# Nanobody substitutions against a DUF4286 domain-containing protein

The target was a DUF4286 domain-containing protein from the Bacteroidota/Chlorobiota group.

Target sequence: MLLYEVNLTVDGETAPRYSSWLREHIREMLGLDGFEAAVWYTTSDDGDTAPAPDEPTGERAWTVQYQVRDRDALQAYFDEHADELQEAGPEHGHHVAADRRVLEQKRLFQG

Starting nanobody (the binder), numbered sequentially along the chain: QVQLQESGGGLVQPGGSLRLSCAASGTIFPIEFWGWYRQAPGKERELVASISTSGSAKYAESVEGRFTISRDNVKNTLYLQMNSLKPEDTAMYYCRDKVQGSWGQGTQVTVSS

Computed backbone of the complex, before any changes:
Amino acid sequence: MLLYEVNLTVDGETAPRYSSWLREHIREMLGLDGFEAAVWYTTSDDGDTAPAPDEPTGERAWTVQYQVRDRDALQAYFDEHADELQEAGPEHGHHVAADRRVLEQKRLFQG
Amino acid sequence: QVQLQESGGGLVQPGGSLRLSCAASGTIFPIEFWGWYRQAPGKERELVASISTSGSAKYAESVEGRFTISRDNVKNTLYLQMNSLKPEDTAMYYCRDKVQGSWGQGTQVTVSS
Repeated sequence: MLLYEVNLTVDGETAPRYSSWLREHIREMLGLDGFEAAVWYTTSDDGDTAPAPDEPTGERAWTVQYQVRDRDALQAYFDEHADELQEAGPEHGHHVAADRRVLEQKRLFQG
Repeated sequence: QVQLQESGGGLVQPGGSLRLSCAASGTIFPIEFWGWYRQAPGKERELVASISTSGSAKYAESVEGRFTISRDNVKNTLYLQMNSLKPEDTAMYYCRDKVQGSWGQGTQVTVSS
């Protein structure tokens, strides 16, 4: 079982449109073979600080973690779907930045 | 920031061989999913071969049996062994970190008599 983690920095003016797209994108990702669950995280400080009246809202920091069955499922995503699914977003480039990594469980601890 | 540098392209006769290399820098971790792409004049960039950290490799039908992708995790380097080259293989070849979406600058392969 792998985690595919996507860390997003989203321009505050872009965030409402990107948020709507991201919800649908996550559902579409979960339709792929081997993509079993996703969690969307934000920072605890997200949106609490009001900008000056003539400035845009601050940036949003979002993390989406997908639970993926195995490396073969994740390889198929990157080989067959990633470019299409990622390119379909409403805005890219300087308004949204993404940093991605793949994590493999080393050890599970339970209480 | 991962940076990718291809090398090993050139001019070769039909039936010949070339070995492409892609060196990754700016990270100490192996790239999880790597691939070679190519773009021929007037065509879209296409996936040629991909490989994971476990060594699982996939190939486009047009190159299967002729090309071999491999990786060296210690040197953080990706390879493409190209045998039985055809004029149709003429293209700019790019390596790509598929997780981050990063591209190298490309290396030209030209197959002509």

All structures and all effects on binding described here came from computation, and none was measured.

Variant 1. The paired substitutions E32L and R96N amounted to a large downgrade in predicted binding. In the starting binder, E32 in CDR1 formed a salt bridge with target R71 and touched target V102, while R96 in CDR3 formed a salt bridge with target D83. Both replacements were uncharged, and the variant could not be placed reliably on the target. Losing the two charge pairs was a plausible cause, though neither substitution was tested alone. The starting sequence remained the working design.

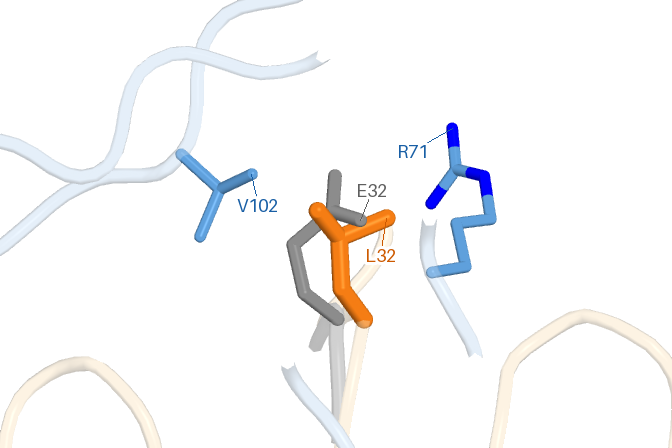
E32L beside target R71 and V102, with the old side chain in gray, the new one in orange and target residues in blue. Here and below, any dashes link polar atoms that lie close in one sampled model; the text goes by what most predictions agree on, which may be fewer bonds.

Variant 2. W34M was computed against the working design and came out positive for binding. Neither tryptophan nor methionine at this CDR1 position made lasting contact with the target. Elsewhere, binder E32 settled against target R71, and binder T53 lost its hydrogen bond to that arginine. The smaller, more flexible methionine may have adjusted how the loop sat, but the contacts did not clearly explain the gain. M34 was carried forward.

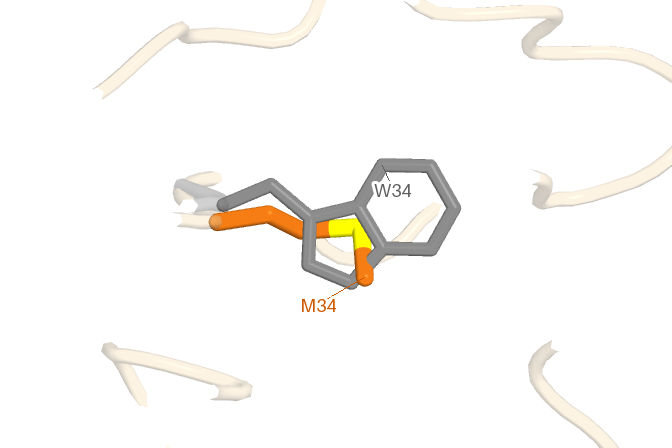
W34M, with no target residue near enough to be drawn.

Variant 3. One change was made to the binder, F33W, and the predicted result was a decline in binding. F33 in CDR1 lay against target R71, L74, Q75 and F78, a helical patch where leucine and phenylalanine offered a nonpolar surface. Tryptophan kept all of these except R71. Binder Y37 and K58 picked up contacts with target D83 and D79, respectively, but binder E32 and L47 lost packing, and binder S50 lost its hydrogen bond to target Q75. The larger ring seemed to shift the interface unfavorably in this background, and F33 was kept.

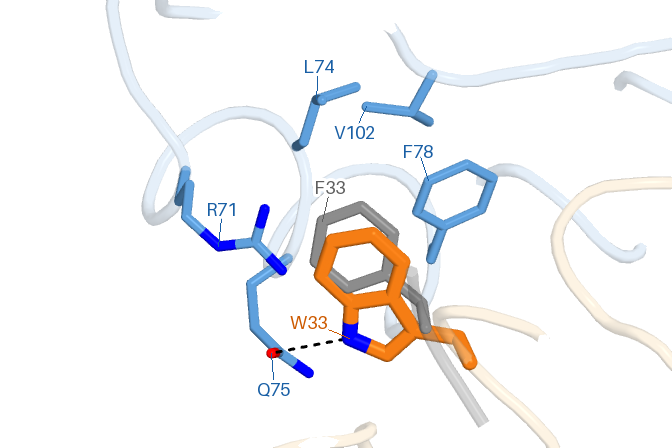
F33W with target R71, L74, Q75, F78 and V102.

Variant 4. What I51L did to modelled binding was weaken it sharply. I51 in CDR2 only grazed target Q75, yet with leucine the prediction found no dependable binding arrangement. So slight a contact could not account for this. Isoleucine branches closer to the backbone than leucine does, and its shape may have helped support CDR2. The working design kept I51.

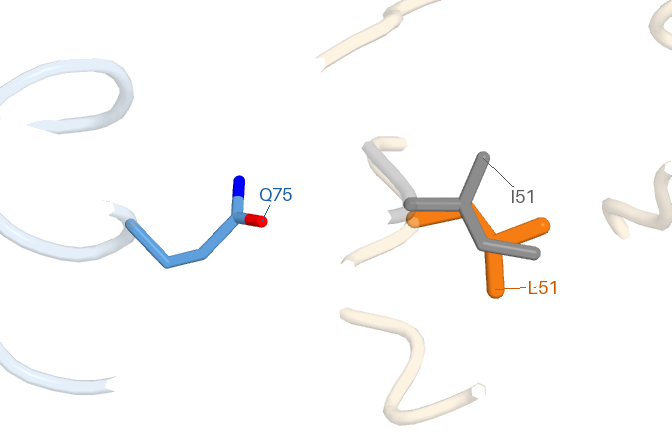
I51L near target Q75.

Variant 5. K98R was a downgrade for predicted binding. K98 in CDR3 rested against target F78 and D79, donated a hydrogen bond to the F78 backbone and formed a salt bridge with D79. Arginine preserved both polar interactions but lost the close packing with D79. Binder F33 gained contact with target V102, while binder E32 lost its packing against target R71 and binder S56 lost a backbone hydrogen bond to target Q75. Keeping the positive charge was not enough, perhaps because the longer side chain fitted less well. The substitution was dropped.

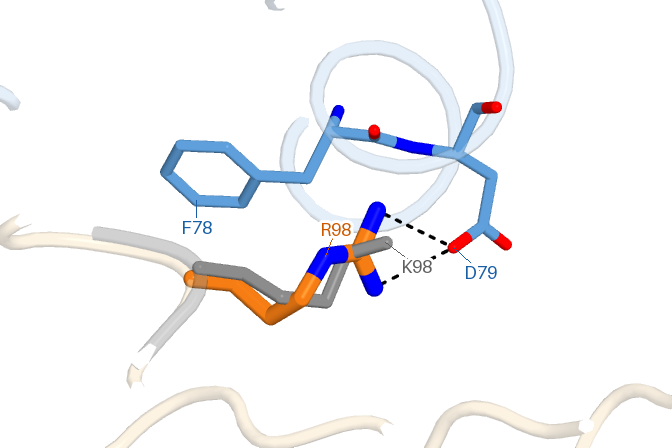
K98R with target F78 and D79.

Variant 6. Computed against the working design, F33K was strongly negative for binding. The aromatic ring that had covered target R71, L74, Q75 and F78 gave way to a flexible, charged chain, and no trustworthy complex emerged. Lysine probably suited the nonpolar patch poorly, and it may also have been repelled by target R71. F33 stayed.

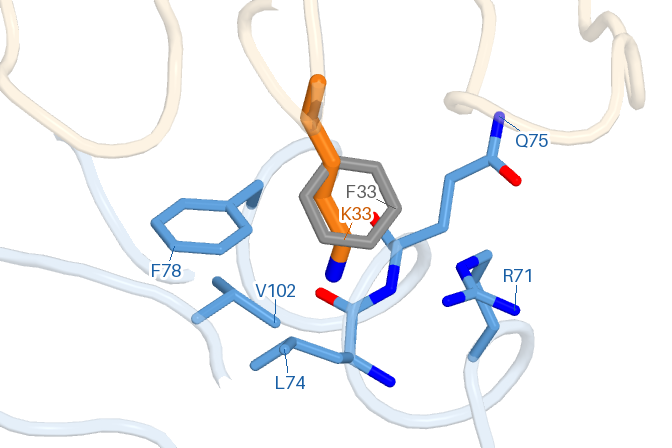
F33K, overlaid on the earlier design's pose, with target R71, L74, Q75, F78 and V102.

Variant 7. The binder received Q100W, and the outcome was a steep decline in expected binding. Binder Q100 in CDR3 lay along a target strand, touching target D99 and R100. It made a hydrogen bond to D99 and further bonds with R100 that involved the backbones of both chains. With tryptophan, the position of the binder became uncertain. The bulky ring could not reproduce the bonding of a glutamine amide and may have disturbed the close approach to the strand. Q100 was retained.

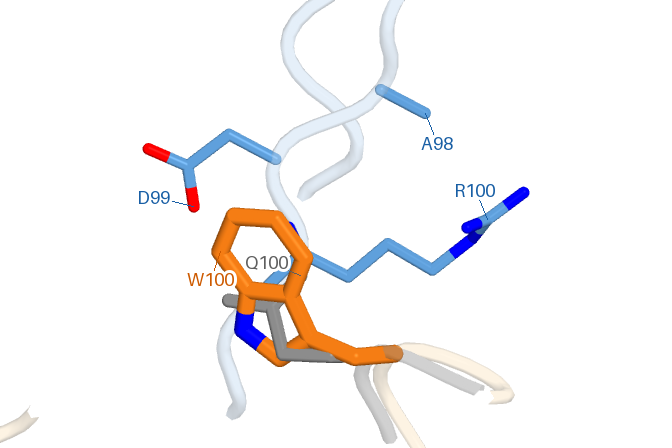
Binder Q100W with target A98, D99 and R100.

Variant 8. F33T was predicted to weaken binding greatly. The phenylalanine contacts with target R71, L74, Q75 and F78 were again at stake, and the threonine variant had no well-defined placement. A short, partly polar side chain would be expected to cover much less of that patch, although this may not have been the whole reason for so large a loss. The working design was unchanged.

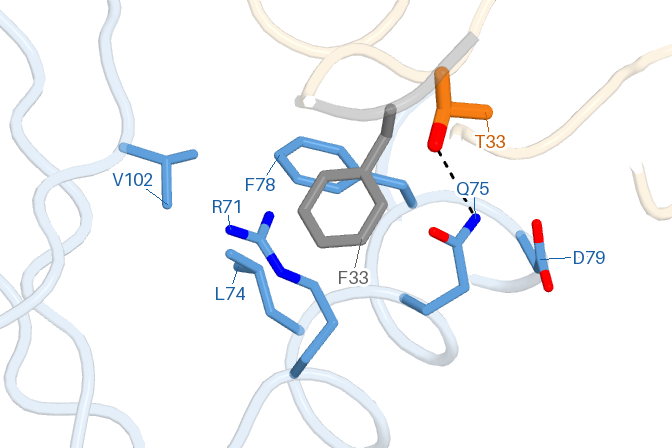
F33T with target R71, L74, Q75, F78, D79 and V102.

Variant 9. S54W together with Q100N ranked as a major downgrade in computed binding. Binder S54 in CDR2 had only brushed target R71, whereas binder Q100 had hydrogen-bonded with target D99 and R100. The variant yielded no convincing bound structure. Tryptophan added considerable bulk near R71, and asparagine kept the amide but shortened its reach by one carbon. Either could have been responsible, and neither was adopted.

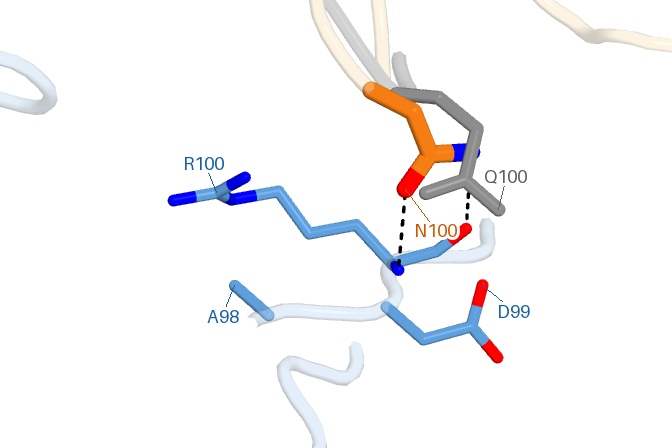
Binder Q100N with target A98, D99 and R100.

Variant 10. Compared with the working design, K98H was positive for predicted binding. Histidine stayed against target F78 but gave up lysine's salt bridge and packing with target D79, along with the hydrogen bond to the F78 backbone. Binder F33 reached target V102, and binder T53 regained its hydrogen bond to target R71, while binder E32 lost its packing there. Taken with K98R, this suggested that a compact ring beside F78 suited the site better than a long, positively charged chain. H98 joined M34 in the working design.

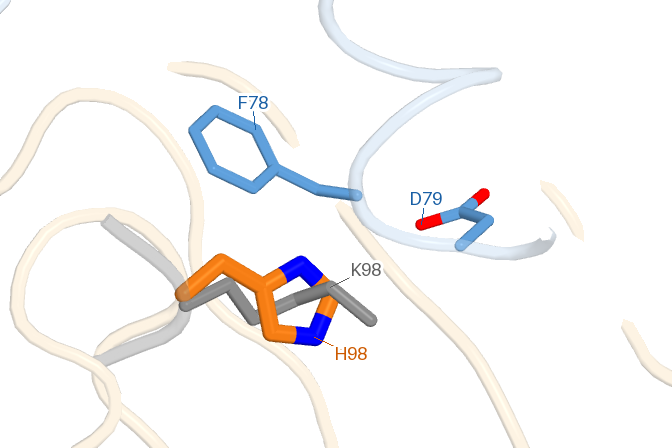
K98H with target F78 and D79.

Variant 11. S52N was introduced, and the modelled outcome for binding was essentially no change. S52 in CDR2 had made only glancing contact with target Q75. Asparagine lay against target R71 and Q75 and hydrogen-bonded to target D72 and Q75, and binder S56 also bonded to D72. However, binder S56 lost a hydrogen bond to target Q75, binder Q100 lost one to target D99, and binder E32 left target V102. The gains and losses apparently cancelled, so S52 was kept.

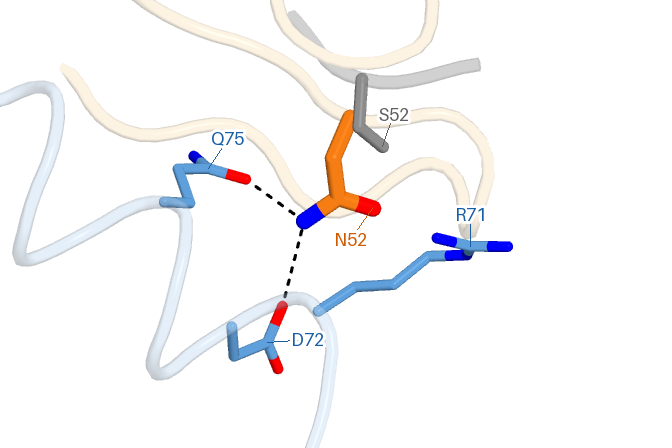
S52N with target R71, D72 and Q75.

Variant 12. What S54G did to predicted binding was leave it about as it was. Removing the serine side chain ended a marginal contact with target R71. Binder S52 gained a hydrogen bond to target Q75, while binder T53 and S56 lost bonds to target R71 and Q75, respectively, and binder E32 moved off target V102. The serine at position 54 seemed to contribute little, but glycine offered no advantage and was not carried forward.

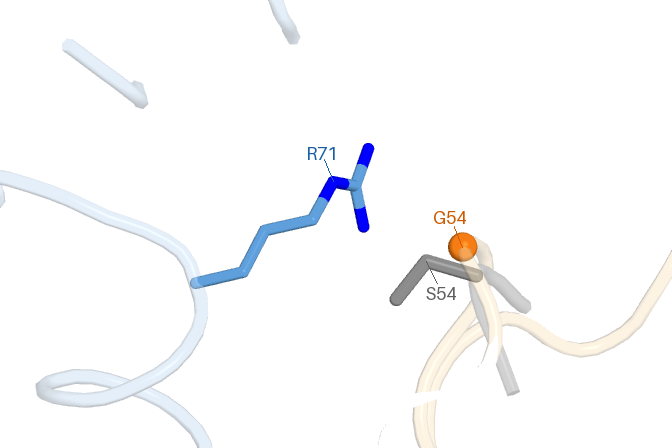
S54G near target R71.

Variant 13. T53S and S54D, made together in CDR2, were an upgrade to predicted binding. S53 kept the hydrogen bond that threonine had made to target R71, and D54 pressed against that arginine where serine had scarcely reached it. Binder S52 closed in on target Q75, and binder R96 gained packing with target D83 and a hydrogen bond to target Q86. Binder E32 lost its salt bridge with R71 and its contact with target V102, and binder S56 lost one hydrogen bond to Q75. An acidic residue beside arginine was chemically reasonable, but D54 formed no salt bridge in the model, and the gain could not be assigned to either substitution alone. Both entered the working design.

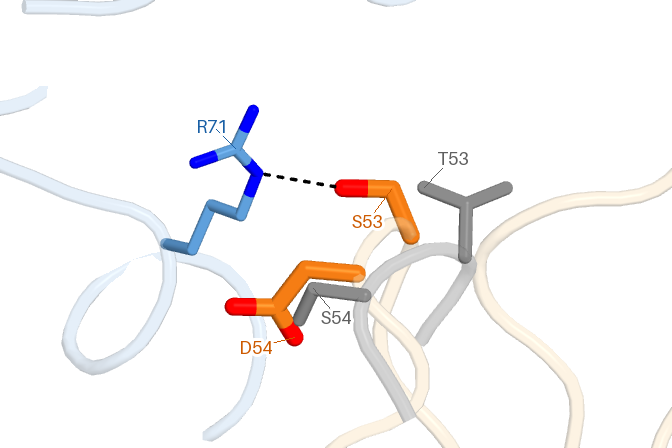
T53S and S54D beside target R71.

Variant 14. S52H was computed against the updated working design and proved negative for binding. Serine had been sitting against target Q75, whereas histidine leaned on target R71 instead. Binder S53 and D54 both lost their interactions with R71, and binder S56 lost its backbone hydrogen bond to Q75. New contacts from binder Q100 to target D99 and from binder W103 to target D83 did not compensate. The ring appeared to displace its CDR2 neighbors, and S52 stayed.

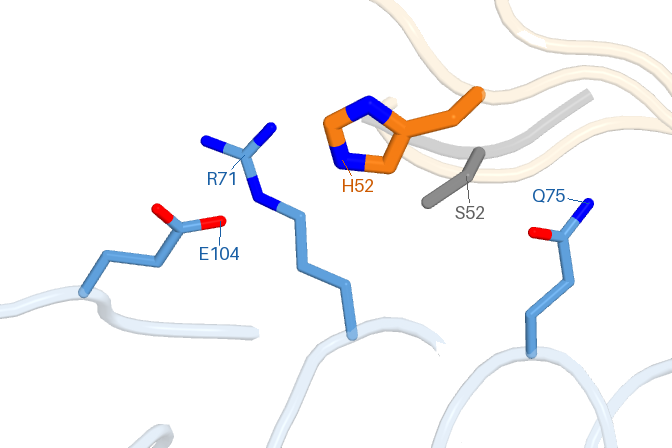
S52H with target R71, Q75 and E104.

Variant 15. Two changes were made in CDR3, R96L and V99E, and predicted binding fell sharply. Binder R96 had touched target D83 and hydrogen-bonded to target Q86. Binder V99 had nestled between target F78 on the helix and target R100, R101 and V102 on the strand, with its backbone bonded to Q86. The variant could not be docked with any certainty. Leucine removed a polar partner for D83 and Q86, while glutamate put a charge beside the nonpolar F78 and V102. Their separate effects were unknown, and both were discarded.

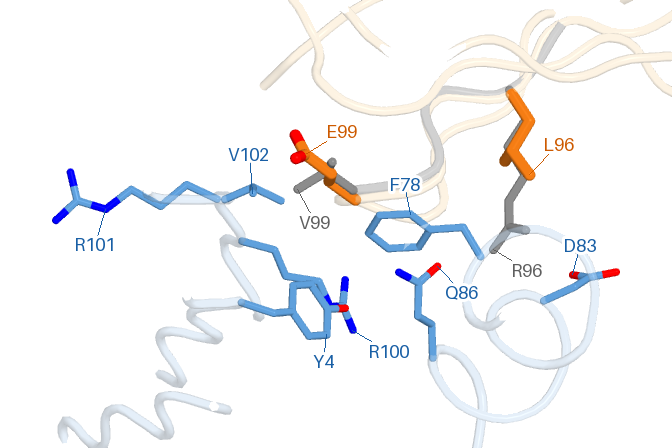
Binder R96L and V99E, overlaid on the earlier design's pose, with target Y4, F78, D83, Q86, R100, R101 and V102.

Variant 16. F33Y combined with S50Y weakened modelled binding severely. Binder F33 had covered target L74, Q75, F78 and V102, and binder S50 in CDR2 had hydrogen-bonded to target Q75 and D79. With both tyrosines, no reliable complex was predicted. The first added a hydroxyl at a largely nonpolar patch, and the second put a large ring where a small hydroxyl had fitted against the helix. Crowding was plausible, but the pair did not reveal which mattered more. Neither was kept.

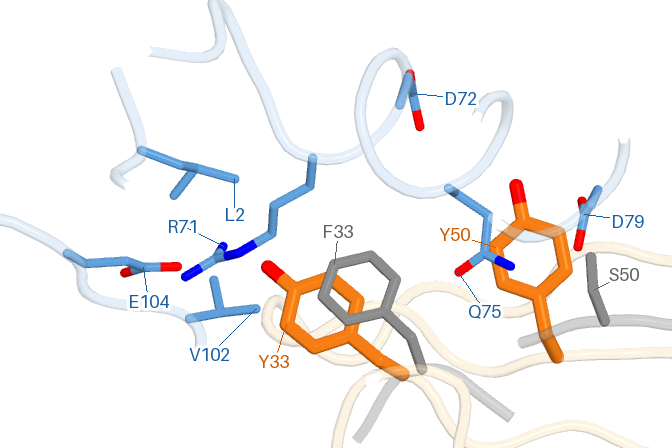
F33Y and S50Y with nearby target residues, including R71, D72, Q75, D79 and V102.

Variant 17. S52N, tried again with S53 and D54 in place, was a downgrade to expected binding. Asparagine kept serine's contact with target Q75, added a hydrogen bond to it and also touched target R71. The bond to target D72 seen in variant 11 did not appear. The contacts did not explain the decline, but the result showed that a substitution predicted to be neutral in one background could be costly in another. S52 was retained.

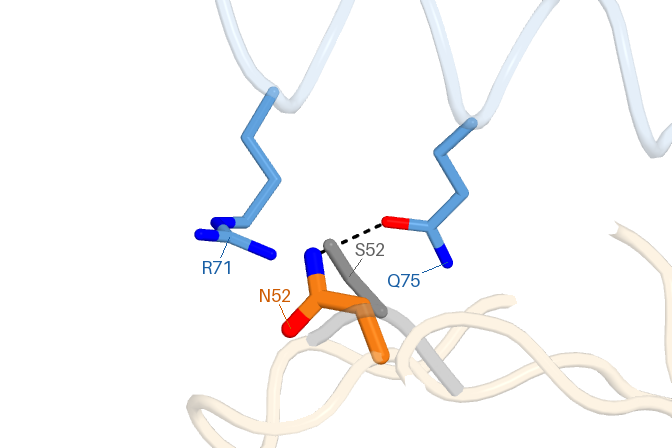
S52N with target R71 and Q75.

Variant 18. F33W was computed again on the current working design, and the outcome was roughly flat for binding. Tryptophan kept the contacts with target L74, Q75, F78 and V102 and added target R71. In exchange, binder S52 and S56 lost their packing and backbone hydrogen bond, respectively, with target Q75. The larger ring was better tolerated than in variant 3, perhaps because nearby residues had changed, but it brought no net benefit. F33 stayed.

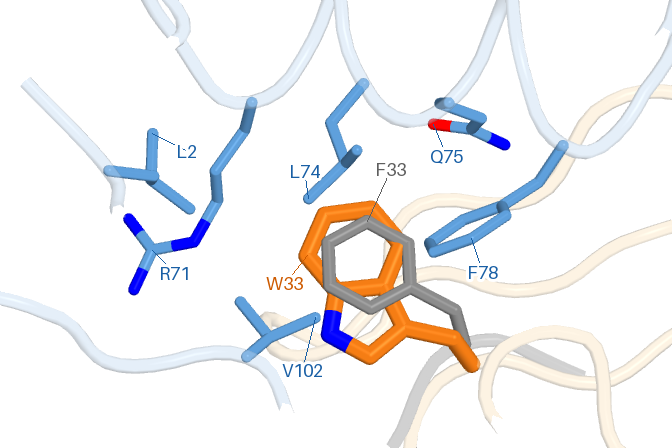
F33W with target L2, R71, L74, Q75, F78 and V102.

Variant 19. The change F33S led to a decline in predicted binding. Serine hydrogen-bonded to target Q75 and still touched target F78, but it no longer reached target L74 or V102. Binder E32 and K58 formed salt bridges with target R71 and D79, respectively, and binder W103 bonded to target E87. Meanwhile, binder S50 lost its bond to Q75, and binder S53 and D54 let go of R71. The new polar contacts apparently could not replace the aromatic packing and the CDR2 interactions. Why serine fared less badly than threonine was unclear, although the backgrounds differed. The substitution was not adopted.

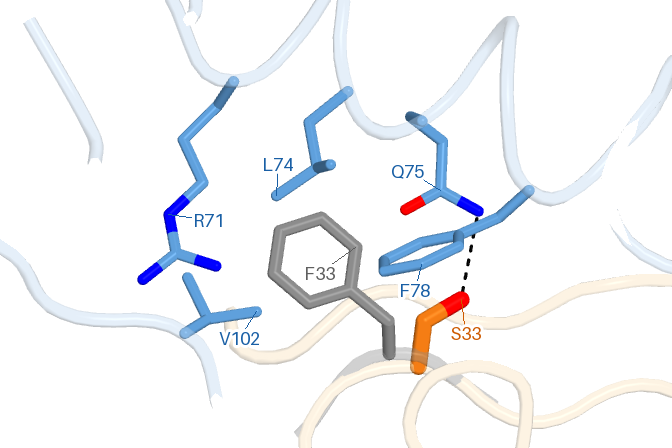
F33S with target R71, L74, Q75, F78 and V102.

The best design overall was the one from variant 13, carrying W34M, T53S, S54D and K98H. Its predicted binding was far better than that of the starting nanobody, and its interface was modelled with confidence.

Final sequence: QVQLQESGGGLVQPGGSLRLSCAASGTIFPIEFMGWYRQAPGKERELVASISSDGSAKYAESVEGRFTISRDNVKNTLYLQMNSLKPEDTAMYYCRDHVQGSWGQGTQVTVSS

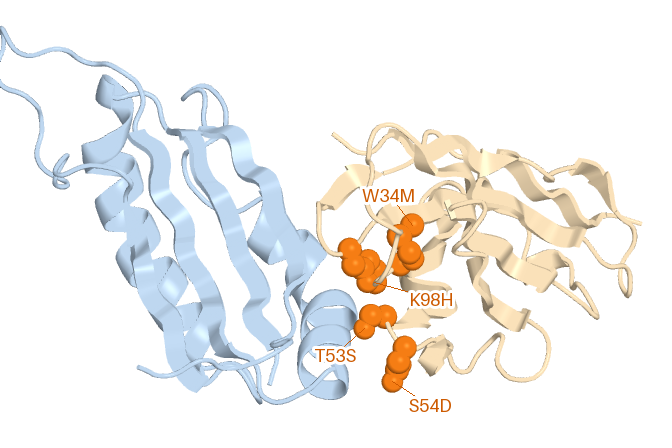
The whole final complex, with the target in pale blue, the binder in pale orange and the side chains that differ from the start as orange spheres.

For this target, the predictions favored nonpolar packing around target F78, surrounded by well-fitted polar contacts. Binder position 33 did best with an aromatic side chain over target L74, Q75, F78 and V102. Phenylalanine was preferred, tryptophan at best matched it, and lysine, threonine and serine all lost ground. At binder position 98, histidine against target F78 and D79 outperformed lysine and arginine, even though both of those made a salt bridge. Just behind the interface, the models preferred methionine to tryptophan at binder position 34 and isoleucine to leucine at 51.

In CDR2, the predictions favored small polar residues: S50 bonded to target Q75 and D79, S52 and S56 against Q75, and the S53 and D54 pair at target R71. In CDR3, the best model used R96 at target D83 and Q86, V99 between the helix and the strand, and Q100 bonded to target D99 and R100, although the evidence on these three came mostly from paired substitutions. The computed results argued against larger side chains at binder position 52, a bulky ring at binder position 100, and counting any new hydrogen bond or salt bridge as a gain without checking which neighboring contacts it cost.